A binder for this site on the U8 snoRNA-decapping enzyme of Mizuhopecten yessoensis had to cover a chemically mixed surface. A few hydrophobic side chains lay among lysines, arginines, histidines and aspartates, and polar groups like these are costly to bury without a partner. All structures and binding outcomes here were computational estimates, and none was measured.

Target sequence: MSETGWGQLAPYENYGRVDDRKEDFLVISYNEATSEKYATHKHASHTMLLARDPRVLWDLYPSRAAILMQMRFDGVIGFPGGLVDPGEDPVEAANREMVEEVGLDLTKHSISKDNHITSFFNARKSLVLHFFGLEVTLGEFCDIERRNLQAPDYGSEVLFYYSIHQDI

Starting nanobody: EVQLQESGGGLVQAGGSLRLSCAASGRIFSIIGIGWFRQAPGKEREFVAEIILNKGYAYYADSVKGRFTISRDNAKNTVYLQMNSLKPEDTAVYYCAADKSANFFFDYWGQGTQVTVSS

Structure prediction before any mutation:
């Protein structure tokens, strides 16, 4: 934290992945990203679990939404997700990763193509990324938080989960 | 921390073969994959190949598919890049890199090994 305070951070491209540049990520449609052009590329899917929160904290601050993020054992913070396996599509991978990392109950909540937010292509890495949003009620969000300690990957790849309130 | 050491580079005639090695040491339990990148003079570093260590999946750049094969030796914590049918266009410094996260973030890089393909 060098030039800005806690309320005004430096541009986000200066944090996290120091070898990644903003210009290396080209936004592409889901249909292009899943076309034959990218069929043999490495794909990954990540999901933002969110809940709208209409409450006003301490009578001062409108709480806008909660999102679920995870901290890995190496200290990296991010959204649940991972590699799309060969023979799997990005939606299938998103659902599988949410079960494995978060303990999501697919009979109650699942991800479909309608949950797609954006895809990116990084030519330098030969990598296609897919980002999904799954909105649930605040009550459902809290139930999911309570259960994510039961997730198969908890303790092996993920150190803990936490929620951050911010605008959607 | 992870340390990566490349070896096996050199001079070879077009049509020839080389095998590069990437030996990994240190805190290797956090690595999900090891990849190869290359950088020719005046060009940006580009992806060549990656192997996902726990699943064995291999990925290749289109320019090397069918000619290069990535493989692993679990006993030696070593990844190999077998380069066949080499072309002058393959001339570059080759770097191995460790992929530590499901987001395919390459945190650690070797120092590079020169491959030169003469016509």
């Amino acid at each position: 934290m060098s030039e800005t305070g806690w309320g005004q951070l430096a541009p986000y491209e200066n944090y996290g992945r120091v070898d990644d540049r903003k210009e290396d990520f080209l936004v592409i449609s889901y249909n292009e990203a899943t076309s034959e052009k990218y069929a043999t590329h490495k794909h990954a899917s990540h999901t933002m679990l969110l809940a709208r929160d209409p409450r006003v904290l301490w009578d001062l601050y409108p709480s806008r939404a909660a999102i679920l993020m995870q901290m890995r054992f190496d200290g990296v913070i991010g959204f649940p997700g991972g590699l799309v396996d060969p023979g799997e599509d990005p939606v299938e991978a998103a659902n599988r990763e949410m079960v494995e990392e978060v303990g999501l109950d697919l009979t109650k909540h699942s991800i479909s193509k309608d949950n797609h937010i954006t895809s990116f292509f990084n030519a330098r890495k030969s990598l296609v990324l897919h980002f999904f949003g799954l909105e649930v009620t605040l009550g459902e969000f809290c139930d999911i938080e309570r259960r994510n300690l039961q997730a198969p990957d908890y303790g092996s790849e993920v150190l803990f989960y936490y929620s951050i309130h911010q605008d959607i | 921390e992870v340390q990566l050491q490349e070896s096996g580079g050199g001079l070879v005639q077009a049509g020839g073969s080389l095998r590069l090695s990437c030996a990994a040491s240190g805190r290797i339990f956090s690595i999900i994959g090891i990849g190869w990148f290359r950088q020719a003079p005046g060009k940006e570093r580009e992806f060549v190949a990656e192997i996902i260590l726990n699943k064995g999946y291999a990925y290749y750049a289109d320019s090397v598919k069918g000619r290069f094969t990535i493989s692993r030796d679990n006993a030696k914590n070593t990844v190999y890049l077998q380069m066949n049918s080499l072309k002058p266009e393959d001339t570059a410094v080759y770097y191995c890199a460790a992929d530590k996260s499901a987001n395919f973030f390459f945190d650690y890089w070797g120092q590079g090994t020169q491959v030169t393909v003469s016509s």

Numbering ran sequentially along each chain, without an antibody scheme, and residues are the binder's unless labelled as the target's. Each mutant was built on the best design so far, called the reference, and compared with it.

## Mutant 1

Relative to the starting design, Y57N+N103D weakened the predicted interaction. In CDR2, Y57 had lain against target L83, D85 and P86, whereas the smaller asparagine reached only P86. Position 103 in CDR3 made only glancing contacts before and after. The lost ring surface was the likelier cause, and neither edit was kept.

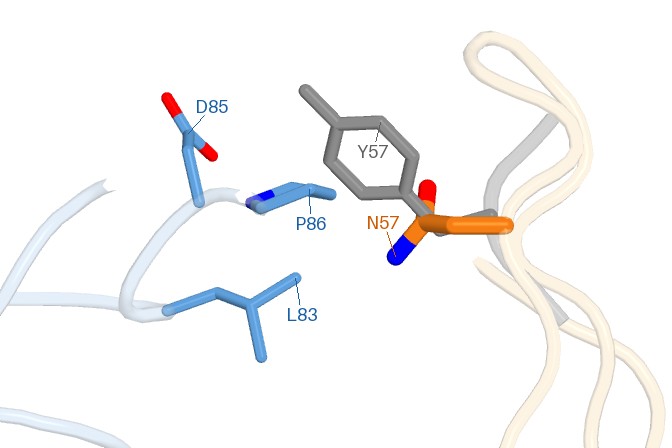
Y57N beside target L83, D85 and P86, with the old side chain gray, the new one orange and target residues blue. Dashes in these pictures mark polar contacts in a single prediction; some don't hold up in repeat predictions, and the text doesn't count them.

## Mutant 2

The predicted affinity of Y59R+D99T+F104E decreased. In CDR3, F104 had packed against target K42, A44, L83 and L127. Glutamate hydrogen-bonded to target H46 but put a charge among the leucines, which was probably costly. T99 gained a hydrogen bond to target K42, while R59 in CDR2 lost target H41. The pose shifted, breaking the salt bridge from framework E44 to target R21.

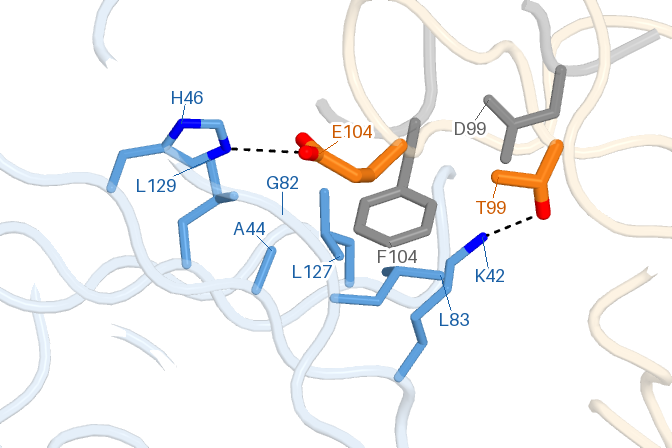
F104E and D99T near target K42, A44, H46, L83 and L127.

## Mutant 3

Next came E50W+Y57M, which greatly diminished predicted binding. The model could not place this mutant reliably, so its contacts were unknown. Tryptophan could not replace the salt bridge from CDR2's E50 to target K42, and methionine lacked the flat ring of Y57. Either loss might have been responsible.

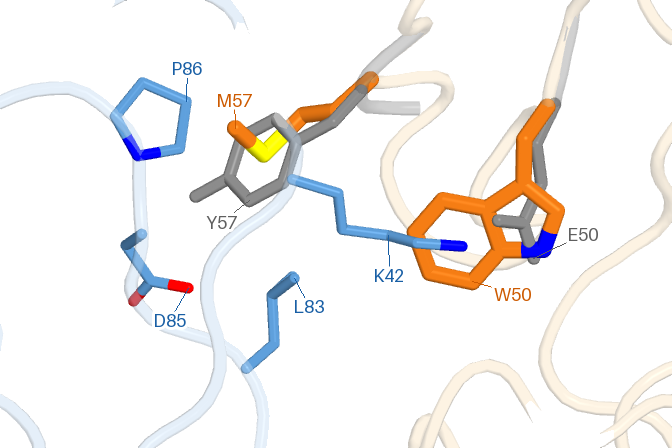
Y57M and E50W laid onto the earlier pose, with target K42, L83, D85 and P86.

## Mutant 4

By the model's reckoning, Y59K+N103L was a far weaker binder than the reference. No dependable pose emerged. Y59 had rested on target H41 and K42, where another lysine might be repelled, while N103 had only grazed target R17.

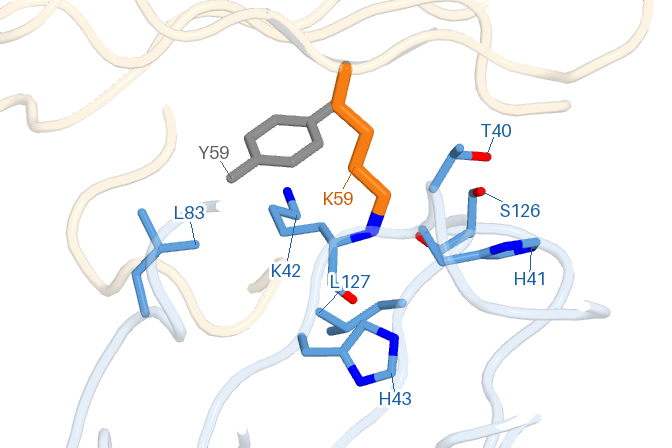
Y59K laid onto the earlier pose, near target T40, H41 and K42.

## Mutant 5

A58T+A102S+N103D made the binder stickier toward the target in the prediction. Two marginal CDR3 contacts became specific: the S102 hydroxyl hydrogen-bonded to target R72, and D103 formed a salt bridge with target R17. Position 58 had no lasting contact either way. Pairing the two arginines plausibly helped, though no edit was tested alone. This mutant became the reference.

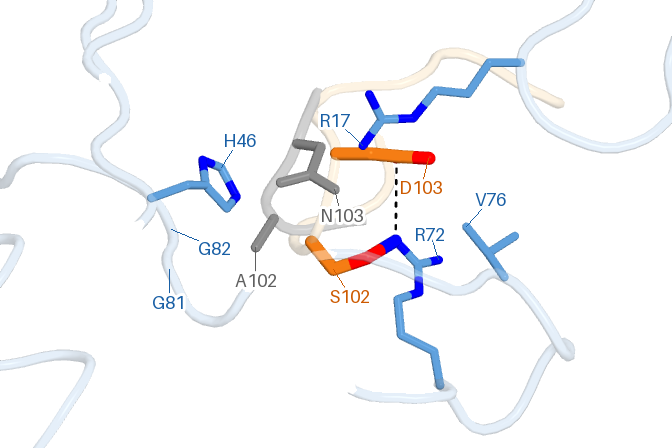
A102S and N103D with target R17, H46 and R72.

## Mutant 6

Relative to the new reference, F104S+F106I weakened the modelled interaction. Serine gave up all the packing of F104, making only a backbone hydrogen bond to target K125, and Y57 lost its hold on target L83. Position 106 in CDR3 stayed peripheral. Uncovering the hydrophobic patch probably accounted for the decline.

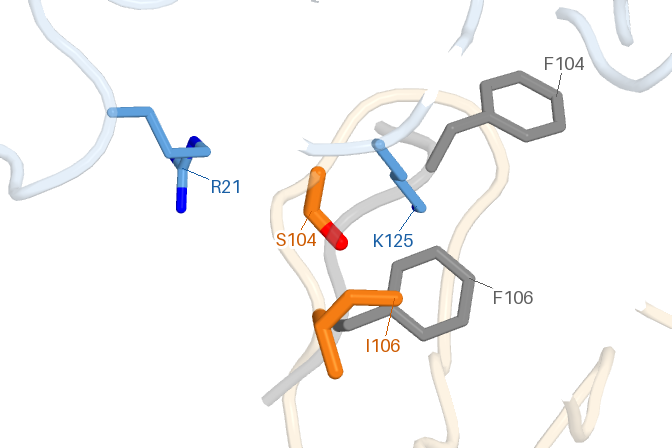
F104S and F106I with target R21 and K125, the old binder laid onto the new pose.

## Mutant 7

The computed affinity of E50N+D103G+F104Y fell. Y104 still covered the hydrophobic patch, adding target L129 and a hydrogen bond to target H46. However, the salt bridges from E50 to target K42 and from D103 to target R17 were gone, with both new residues hydrogen-bonding to target K42 instead. Those losses may have mattered more than the added hydroxyl.

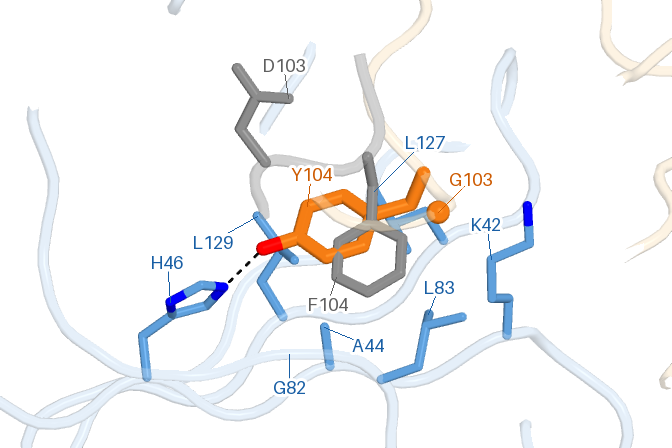
F104Y and D103G among target K42, H46, L83, L127 and L129.

## Mutant 8

With Y57K+Y59W, predicted binding was sharply diminished. The complex could not be modelled with confidence. Both CDR2 tyrosines had changed at once, one to a flexible cation and the other to a bulkier ring, so their effects could not be separated.

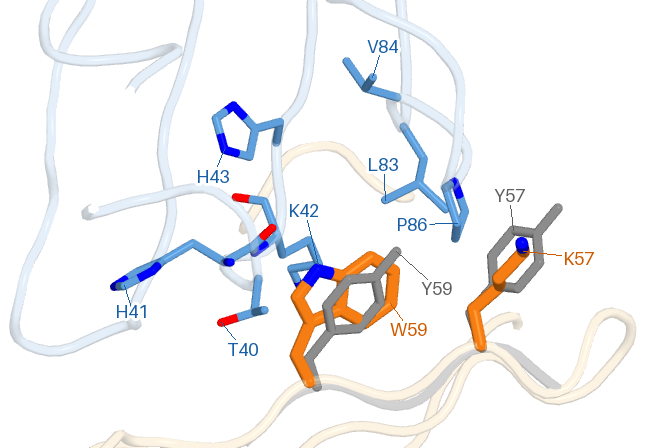
Y59W and Y57K laid onto the earlier pose, near target H41, K42, L83 and P86.

## Mutant 9

The model rated I34M+F106N a stronger binder than the reference. F106 had only brushed target K42, whereas the asparagine amide hydrogen-bonded to target K125, apparently a better use of this position. Residue 34 in CDR1 stayed off the interface, so any effect it had was indirect. Although F104 lost contact with target A44, the mutant became the reference.

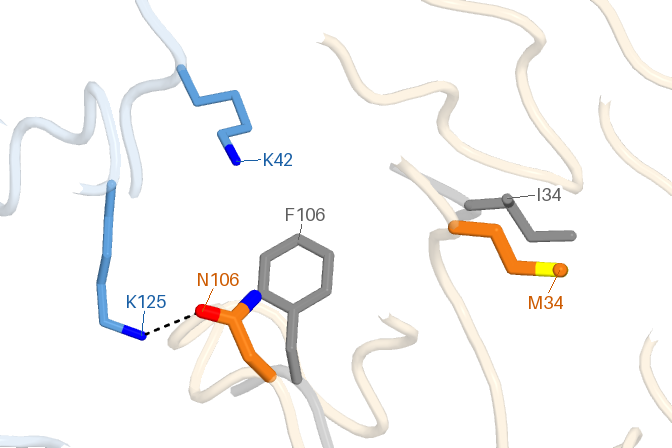
F106N and I34M, with target K42 and K125.

## Mutant 10

S102V+D103R+F105R was predicted to make the binder much less sticky. In the current reference, S102 sat against target G82 and L83, and valine kept only G82. R103 brought positive charge close to target R72. R105, also in CDR3, traded the phenylalanine's packing on target R17 for contact with target V18 and a salt bridge to target D74. Two added cations probably suited this arginine-bearing region poorly.

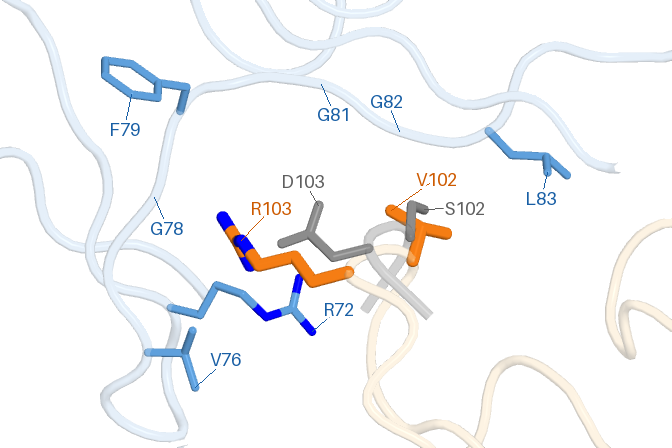
S102V and D103R near target R72, G82 and L83.

## Mutant 11

Relative to the reference, I52S+Y59E+N106P made the predicted interaction far weaker. No credible pose was found. The edits removed a CDR2 isoleucine that touched target L83, the ring on target H41 and K42, and the amide that bonded to target K125. Proline might also have distorted CDR3.

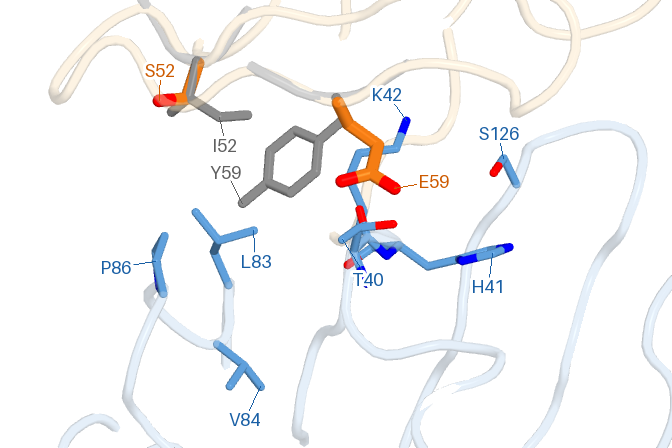
Y59E and I52S laid onto the earlier pose, with target H41, K42 and L83.

## Mutant 12

The expected affinity of K55R+S102K decreased. In CDR2, R55 preserved the lysine's salt bridge to target D85 and no longer sat near the like charge of target R96. K102 left target L83 but gained salt bridges to target E97 and E101. These seemingly favorable contacts did not explain the loss, although burying a long, charged side chain may have been expensive.

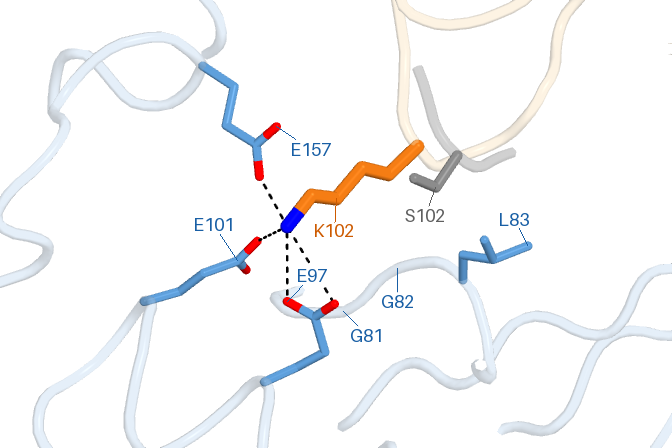
S102K with target G82, L83, E97 and E101.

## Mutant 13

S102T+F105Y+N106K reduced modelled binding. Y105 packed on target R17 as phenylalanine had, but the branched T102 only skimmed target G82 and L83. K106 exchanged the hydrogen bond to target K125 for a position near target K42, a likely repulsion. The pose moved, and F104 came away from target K42 and L83.

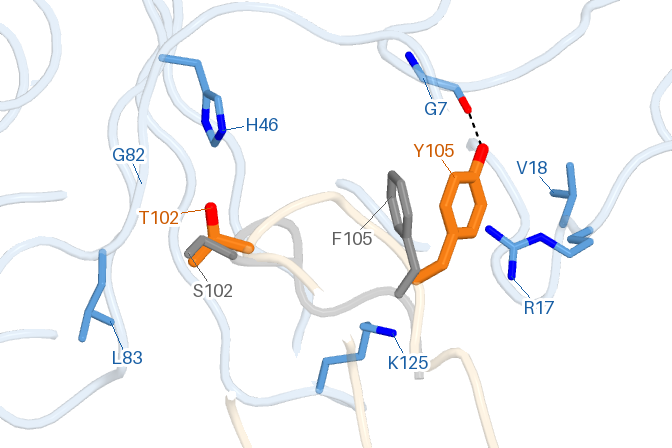
S102T and F105Y near target R17, H46, G82 and L83.

## Mutant 14

By the model's estimate, K100V+F105L bound more strongly than the reference. In CDR3, valine gave up the salt bridge from K100 to target D74 and made little contact. Leucine kept the packing on target R17 and extended it to target F25 and K125. S102 now hydrogen-bonded to target H46 and the backbone of target G81, and D103 regained its salt bridge with target R17. A better-seated loop seemed to outweigh the lost charge pair, and both edits were carried forward.

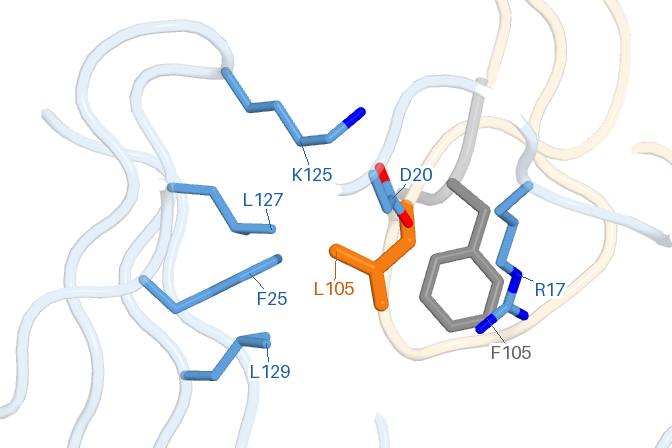
F105L against target R17, F25 and K125.

## Mutant 15

Y57K+Y108N left the binder far less sticky in the prediction. K57 formed salt bridges with target D85 and E100, but lost the ring's packing and approached target R96. The pose shifted, and E44 lost target R21 and R124. Position 108 made no steady contact with either side chain, which pointed to the missing ring at 57 as the likelier cause.

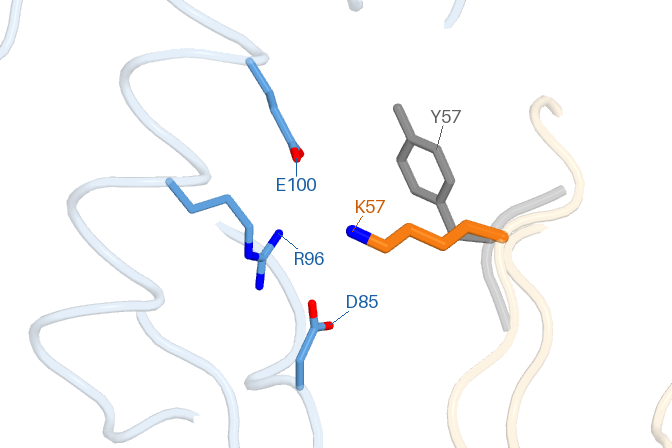
Y57K with target D85, R96 and E100, the old binder laid onto the new pose.

## Mutant 16

Against the reference, F29N+E50D+S102Y weakened the computed interaction. D50 retained the salt bridge to target K42, and position 29 in CDR1 stayed clear of the target. Y102 packed on target G82 and L83 but lost both of serine's hydrogen bonds, suggesting that a large ring fitted this polar recess poorly.

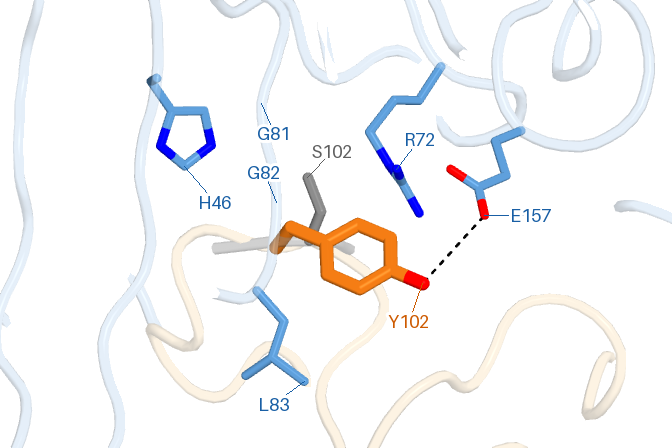
S102Y near target H46, G81, G82 and L83.

## Mutant 17

The predicted affinity of Y57F+S102N stayed about the same. F57 covered target L83, D85 and P86 as tyrosine had, implying that the hydroxyl was dispensable. N102 still hydrogen-bonded to target G81 and, through backbone, to target H46. With no clear gain, the reference was retained.

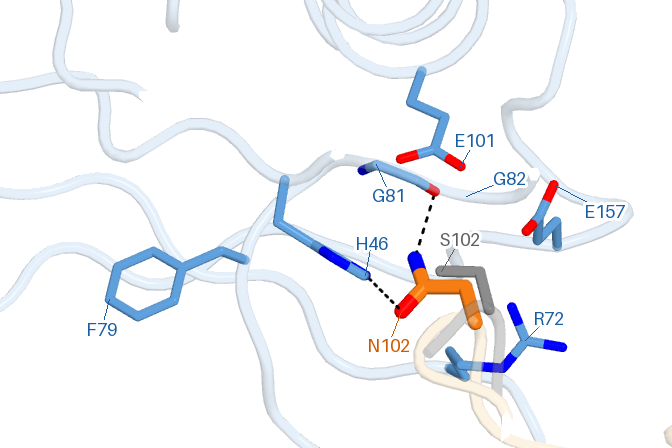
S102N with target H46, G81 and G82.

## What the predictions favored

The best design was mutant 14, which carried I34M+A58T+K100V+A102S+N103D+F105L+F106N. It had a confidently modelled interface and was predicted to bind far better than the starting nanobody.

Final sequence: EVQLQESGGGLVQAGGSLRLSCAASGRIFSIIGMGWFRQAPGKEREFVAEIILNKGYTYYADSVKGRFTISRDNAKNTVYLQMNSLKPEDTAVYYCAADVSSDFLNDYWGQGTQVTVSS

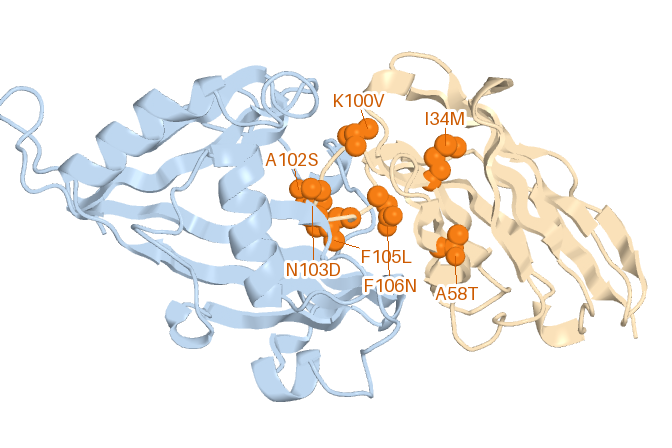
The final complex, with the target pale blue, the binder pale orange and side chains that differ from the start as orange spheres.

Most edits came in groups, so these preferences were inferred. The predictions favored an aromatic core: tyrosine or phenylalanine at 57 over target L83, D85 and P86, tyrosine at 59 on target H41 and K42, and phenylalanine at 104 against target A44, L83 and L127. Around it, they favored acidic partners for the target's cations, with E50 on target K42, D103 on target R17, and framework E44 on target R21 and R124.

In CDR3, the best-rated combination had a small hydrogen-bonding residue at 102 (serine, with asparagine tolerated), leucine at 105 reaching target F25, and asparagine at 106 for target K125. Mutants fared worse with branched or large side chains at 102, or with positive charge at 103 or 106. Above all, the predictions argued against trading the rings at 57 and 104 for polar or charged groups, even when these made new salt bridges or hydrogen bonds.